Scientist: The target is a winged helix-turn-helix transcriptional regulator from Actinomycetota.

Target sequence: MNPTPALALGRADGPAECTHTDTVATFFRALADPTRLKLMEFILGGERTSADCVAHAGISQPRVSVHLSCLVDCGYVTARRDGKKLRYSIGDPRVADLVVLARALAADNAAALACCPRISPAPRPHPRQR

Starting minibinder sequence: DARQRLTVAALRLQDAVHEVRTGGASADKVRRAVRLEREQIEAFQRLRSSDADARGYDRLRRQVRAAYREVKRIFAE

Predicted structure:
């Protein structure tokens, strides 16, 4: 076994190769929550505190905090300390570009998205039968 | 910064057009609003693929805001 970075790359001995496609899929999955996307759109408009985000999202502070932590951990949002507060911002302009383009594409395909069973499945009837 | 201001303007335009699409407006109003949006989003894409400076971003932002106001006018007709 060559002590090269093969293990660091996860090549031969690790799980199935983590492809660039897999990384991109994980990237989009991080955004696939409507509340997280709403918060990102709000933060795109300027630096926000946690309290601002709670007021905007209309859900509990603990749930907002989980979403903000996810966005920070995934690299979409940065947090800076301002006294007792954390302030959230989006510094990479490519995030803004992505959101604008995703909204344009989704709007163009709204009817297909509304009817897609894999994205918005109809609730299955609950047949209680004897 | 100029990129951020353009982004905010684009989001507002997209929201206004969404209101027209979902608010019971006539097909003619929807087509007019969607066309305005599409023109601005295409301009946004071209600007982002070029070496535009702050003045280019601010010029497009003003165009996007004008389109936003026209969409609001269309919906109010």
């Amino acid at each position: 076994m060559n002590p090269t970075p093969a293990l660091a790359l996860g090549r031969a001995d690790g799980p199935a190769e983590c492809t660039h496609t897999d990384t991109v899929a994980t990237f989009f999955r991080a955004l696939a929550d409507p509340t997280r996307l709403k918060l990102m759109e709000f933060i795109l408009g300027g630096e926000r505190t946690s309290a601002d985000c709670v007021a905007h999202a209309g859900i509990s502070q603990p749930r907002v905090s989980v979403h903000l932590s996810c966005l920070v951990d995934c690299g979409y949002v940065t947090a800076r300390r301002d006294g007792k507060k954390l302030r959230y911002s989006i510094g990479d302009p490519r995030v803004a570009d992505l959101v604008v383009l995703a909204r344009a594409l989704a709007a163009d395909n709204a009817a297909a998205l509304a009817c897609c069973p894999r994205i918005s499945p109809a609730p299955r009837p609950h047949p209680r039968q004897r | 910064d100029a990129r951020q201001r353009l982004t905010v303007a684009a989001l507002r335009l997209q929201d206004a057009v969404h209101e027209v699409r979902t608010g019971g407006a006539s097909a003619d109003k929807v087509r007019r609003a969607v066309r305005l949006e599409r023109e601005q989003i295409e301009a946004f894409q071209r600007l982002r693929s070029s070496d535009a400076d702050a003045r280019g971003y601010d010029r497009l932002r003003r165009q996007v805001r004008a389109a936003y106001r026209e969409v609001k006018r269309i919906f109010a007709e």

All structures and outcomes here are computed rather than measured.

How should the binder substitution Q14F rank against the starting design, our initial reference?

Colleague: Below it in predicted binding. Binder Gln14, on helix 1, hydrogen-bonds to the target's Val100 backbone and to its Arg103, which it also rests against. The variant has no reliable pose, but a phenylalanine side chain cannot form those bonds, which may explain the loss.

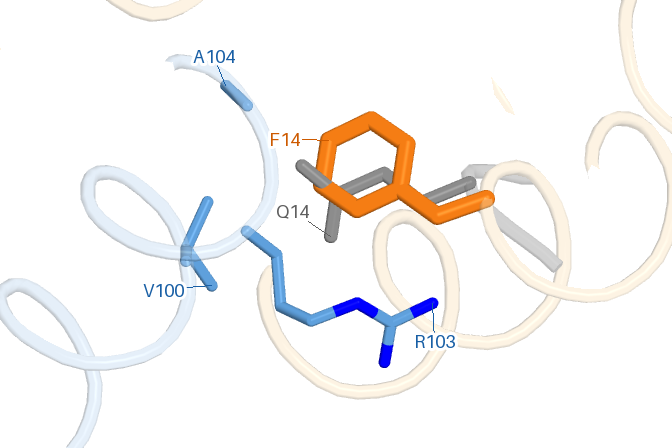
Q14F near target Val100, Arg103 and Ala104, with the old side chain gray, the new one orange and target residues blue. Each close-up shows one of several predicted models, with close polar atoms joined by dashes; the discussion ignores those that don't recur across predictions.

Scientist: What is the binding consequence of Q14N?

Colleague: Reduced binding is predicted. Asparagine keeps the amide but is a carbon shorter. Its placement is uncertain, so I can only infer that reach matters as well as polarity.

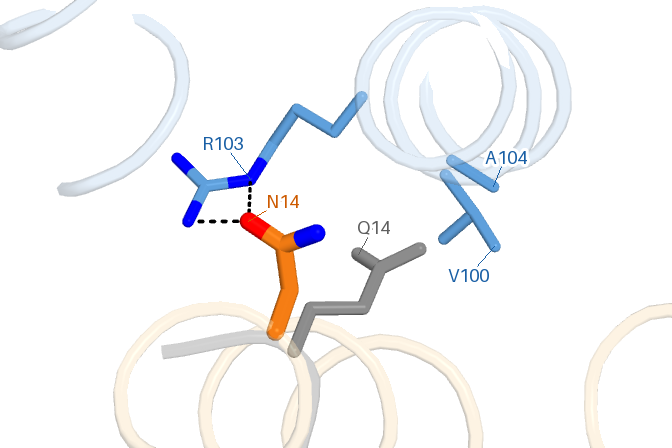
Q14N beside target Val100, Arg103 and Ala104.

Scientist: Does binding drop with Q4M+V8N?

Colleague: Yes, it is predicted to drop. Binder Gln4 grazes target Leu44, Gly45 and Gly46, while binder Val8 lies against that Gly45. With no dependable model of the variant, the contacts do not show which substitution hurts.

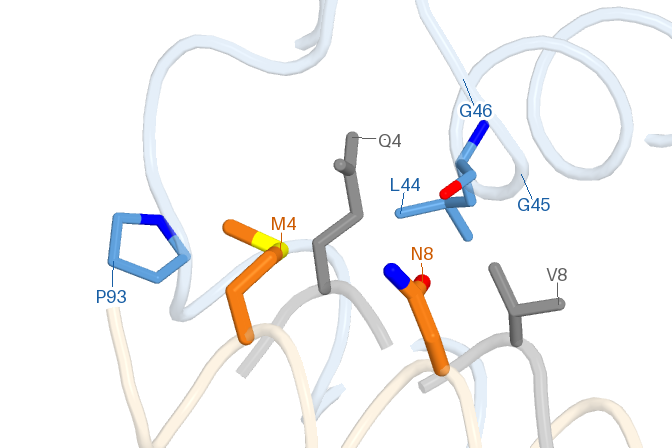
Q4M+V8N with target Leu44, Gly45, Gly46 and Pro93.

Scientist: Does L11M+A33V+R48I sacrifice binding strength?

Colleague: Yes, predicted strength is sacrificed. Binder Leu11 sits against target Leu44 and Arg103, with a backbone hydrogen bond to the latter. On binder helix 2, Arg48 forms a salt bridge with target Asp97, and Ala33 makes no lasting contact. The variant cannot be placed reliably, and this round does not separate the substitutions.

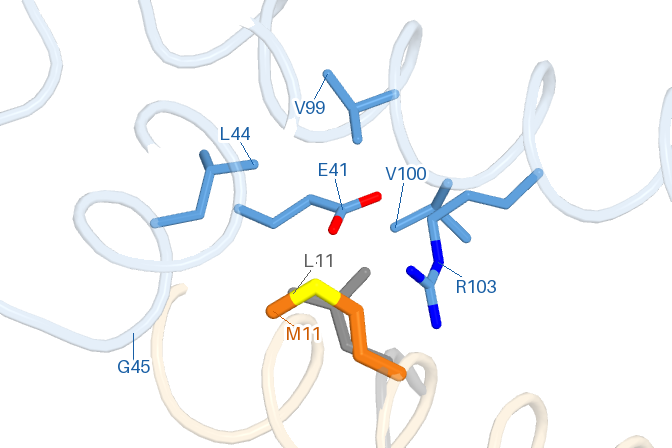
L11M among target Glu41, Leu44, Gly45, Val99, Val100 and Arg103.

Scientist: Where does D15Y+R48H rank?

Colleague: Below the reference, by prediction. Binder Asp15 pairs with target Arg103, and binder Arg48 with target Asp97. The new arrangement is unresolved, but largely neutral replacements would give up these salt bridges, and either change could be responsible.

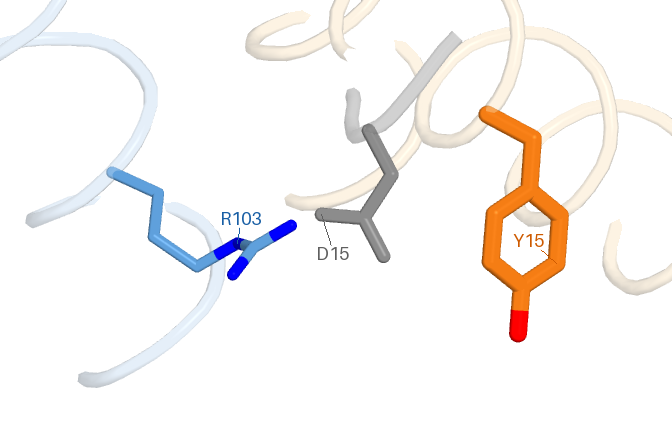
D15Y near target Arg103, with the variant laid onto the earlier design's pose.

Scientist: Summarise what R3Y does to binding.

Colleague: Predicted binding is about unaltered. Binder Arg3 only brushes target Pro93, whereas tyrosine hydrogen-bonds to that residue's backbone and leans on it and target Ala96. Meanwhile binder Gln45 loses contact with target Leu101, perhaps offsetting the gain. The starting design remains the reference.

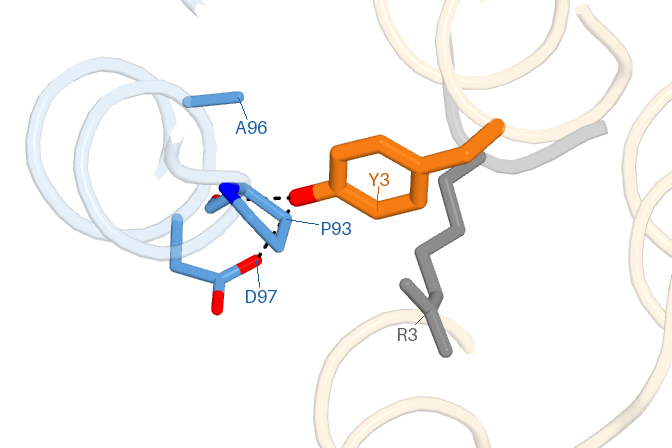
R3Y beside target Pro93, Ala96 and Asp97.

Scientist: Judge Q4N+Q14S+R48I: does binding drop?

Colleague: Yes, computed binding drops, and no trustworthy pose emerges. Serine is probably too short to reproduce the bonds from binder Gln14 to target Val100 and Arg103. That fits Q14N, although the accompanying substitutions prevent firm blame.

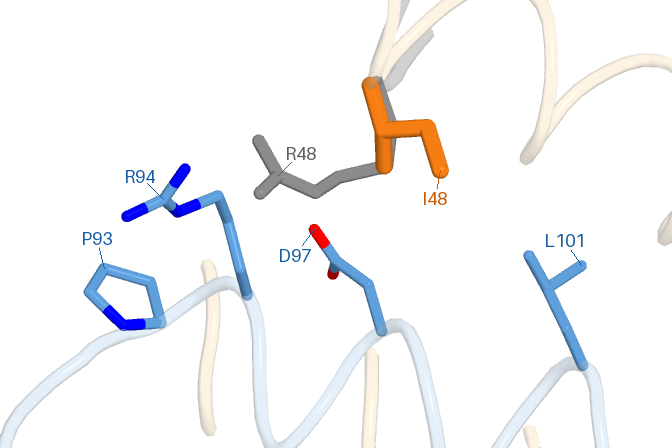
R48I with target Pro93, Arg94, Asp97 and Leu101.

Scientist: Does R48I alone sacrifice strength?

Colleague: No, predicted strength improves, and this becomes the reference. Binder Ile48 still rests on target Asp97, without the salt bridge. Binder Arg3 now pairs with that aspartate instead, and binder Ile41 gains contact with target Ala104. The design seems to keep its charge pairing while adding nonpolar packing. This suggests that the earlier combinations containing R48I suffer from their other substitutions.

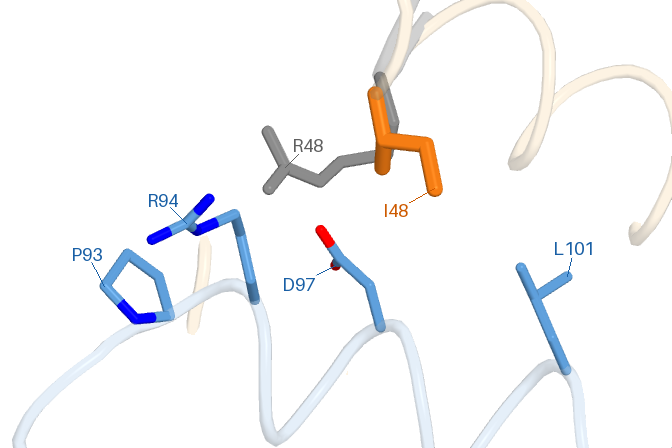
R48I near target Pro93, Arg94, Asp97 and Leu101.

Scientist: How does F44T rank against this reference?

Colleague: Lower in predicted binding. The ring of binder Phe44 covers target Asp97 and Val100. A small, polar threonine probably cannot fill that space, though its actual position is uncertain.

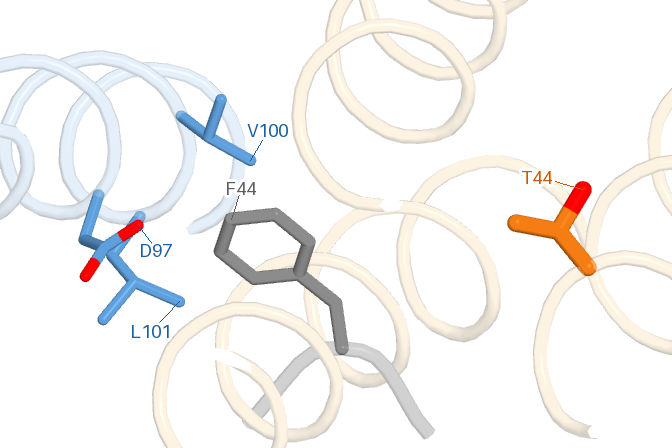
F44T near target Asp97, Val100 and Leu101, with the variant laid onto the earlier design's pose.

Scientist: What does T7H+Q45E mean for binding?

Colleague: Greatly enhanced binding is predicted, and both substitutions carry forward. Binder Thr7 contacts target Ala96, while histidine spreads across target Leu44, Pro93, Ala96 and Asp97 and hydrogen-bonds to the aspartate. Binder Glu45 lies against target Leu101, as the glutamine does.

Elsewhere, binder Gln4 gains a hydrogen bond to the target's Leu44 backbone, binder Leu11 reaches target Glu41, and binder Phe44 reaches target Leu101. Histidine's polar ring looks suited to this mixed surface, but the gain belongs to the pair.

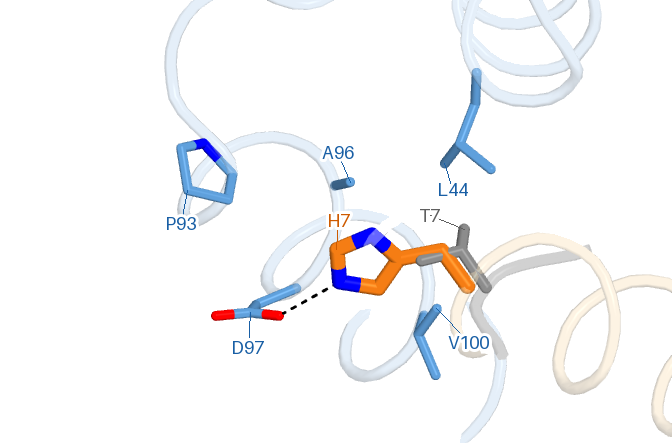
T7H among target Leu44, Pro93, Ala96, Asp97 and Val100.

Scientist: Does binding fall with H7R+V8A+E45M?

Colleague: Yes, it is predicted to fall steeply. This replaces binder His7, trims binder Val8, which now only skims target Leu44 and Gly45, and removes the charge of binder Glu45. Flexible arginine may fit poorly where the ring sits, but without a settled pose or separate variants the cause stays open.

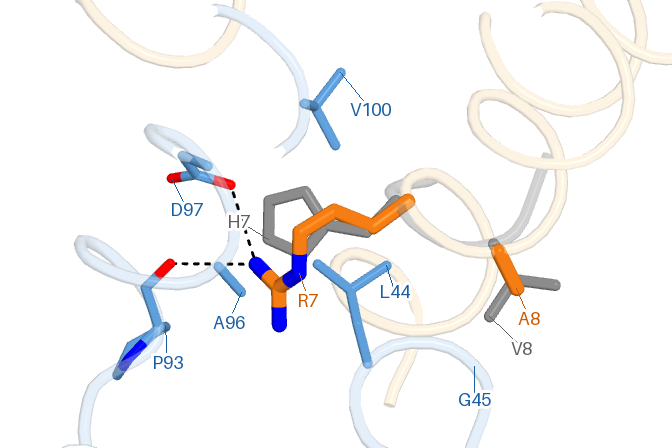
H7R+V8A with target Leu44, Gly45, Pro93, Ala96, Asp97 and Val100.

Scientist: Does A10L+R12D+R35Q cost binding strength?

Colleague: No, modelled strength improves, making this the reference. Binder residue 10 touches target Val100 as either alanine or leucine, and the larger side chain may bury it more fully. Binder positions 12 and 35 have no persistent target contact before or after, though their substitutions make the binder less positive. The contacts alone do not settle what helps.

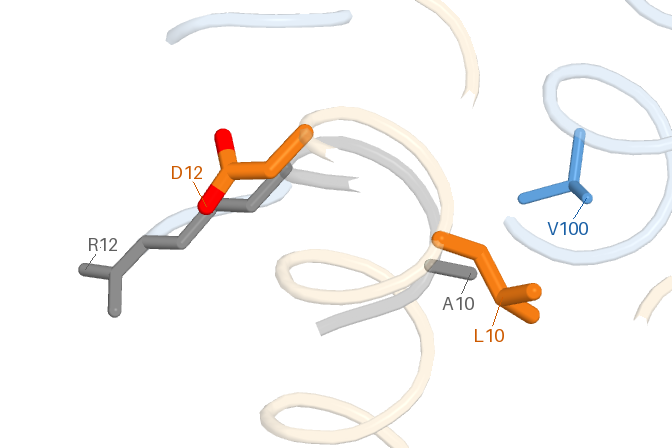
A10L+R12D with target Val100.

Scientist: Where should Q14R be ranked?

Colleague: Far below the reference in predicted binding. Arginine lies against target Arg103 and Ala107 but makes none of glutamine's hydrogen bonds. Binder Leu11 also loses its backbone bond to target Arg103, and binder Arg21 its packing against target Ala107. New contacts from binder His7 and Leu11 to target Val100 do not compensate. The missing bonds, and a positive charge beside the target's arginine, are plausible causes.

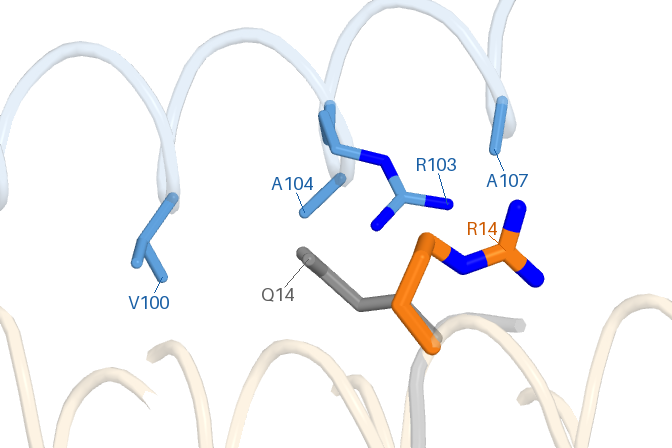
Q14R beside target Val100, Arg103, Ala104 and Ala107.

Scientist: Sum up the effect of L11H.

Colleague: Reduced binding is expected. Histidine keeps leucine's contacts with target Glu41 and Arg103 and even adds a hydrogen bond to the arginine. However, it leaves target Leu44, whose backbone also loses its bond from binder Gln4. Nonpolar packing here seems worth more than the added polar contact.

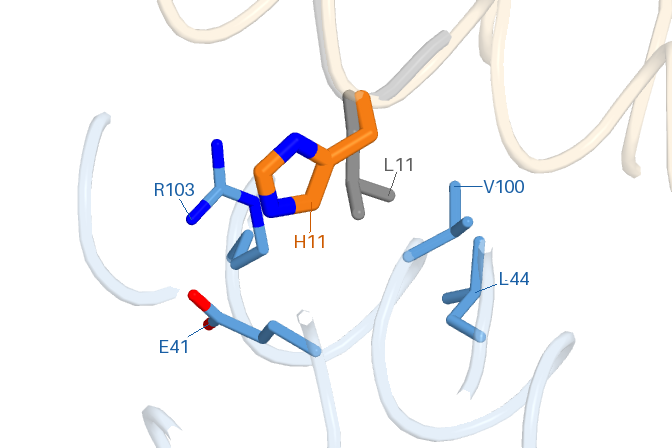
L11H among target Glu41, Leu44, Val100 and Arg103.

Scientist: Judge H7F: does binding decline?

Colleague: Yes, the predicted decline is large. In the reference, binder His7 touches target Leu44 and Ala96 and hydrogen-bonds to target Asp97. Phenylalanine keeps only the alanine contact. Binder Gln4 trades its bond to target Leu44 for contact with target Gly45, and binder Leu11 also loses that leucine. A ring alone appears insufficient, probably because histidine's nitrogens allow bonding that helps seat the helix.

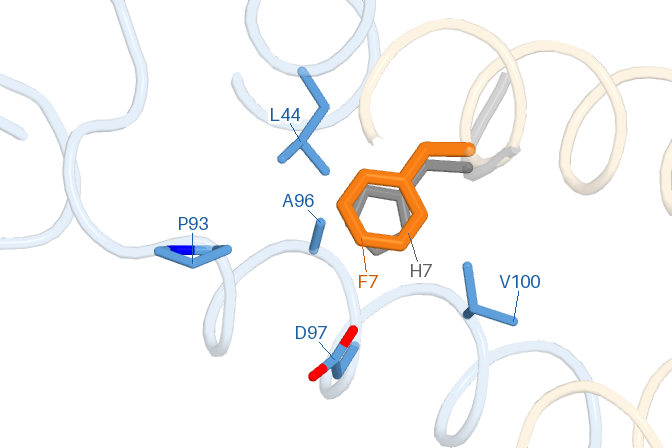
H7F with target Leu44, Pro93, Ala96, Asp97 and Val100.

Scientist: Is strength sacrificed with H7I+Q14D?

Colleague: Yes, predicted strength falls sharply, and the binding geometry is undetermined. Isoleucine's side chain cannot hydrogen-bond to target Asp97, and aspartate lacks glutamine's reach and its hydrogen-bond donor for the target's Val100 backbone. Both changes plausibly contribute, given the single substitutions at these positions.

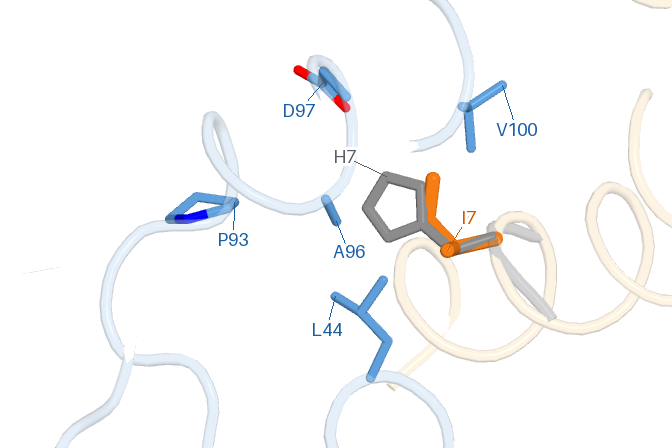
H7I near target Leu44, Pro93, Ala96, Asp97 and Val100.

Scientist: Which design is best overall?

Colleague: The one carrying T7H+A10L+R12D+R35Q+Q45E+R48I. It is predicted to bind far better than the start, and its interface is modelled with confidence.

Final sequence: DARQRLHVALLDLQDAVHEVRTGGASADKVRRAVQLEREQIEAFERLISSDADARGYDRLRRQVRAAYREVKRIFAE

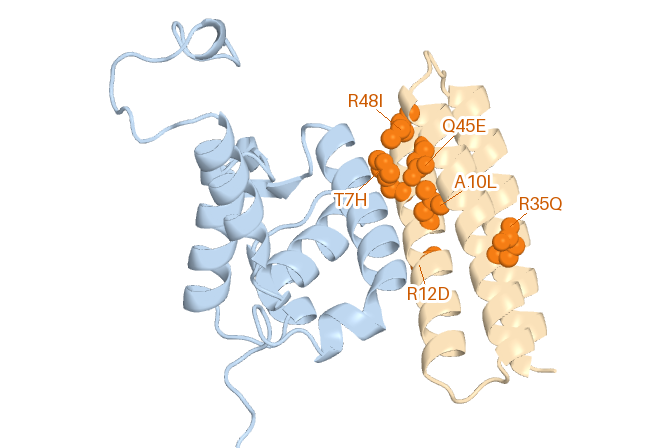
The final complex, with the target pale blue, the binder pale orange and side chains that differ from the start as orange spheres.

Scientist: What does this target want from a binder?

Colleague: The predictions favor well-placed hydrogen bonds amid nonpolar packing. On binder helix 1, that means histidine at 7, linking target Leu44, Ala96 and Asp97; leucine at 11, against target Glu41, Leu44 and Arg103; and glutamine at 14, bonding to target Arg103 and the Val100 backbone. On binder helix 2, they favor a broad phenylalanine at 44 over target Asp97, Val100 and Leu101, and isoleucine over arginine at 48. Binder Leu10 and Glu45 contact target Val100 and Leu101 respectively, though their support comes only from combined substitutions.

Around this core, the model pairs binder Arg3 with target Asp97, binder Asp15 with target Arg103, and binder Arg21 and Arg38 with target Asp108, although no round isolates the worth of these salt bridges.

On the binder, the predictions argue against shorter, aromatic or positively charged replacements for Gln14, a purely nonpolar ring at 7, a small polar residue at 44, and trading the packing of Leu11 for an extra hydrogen bond.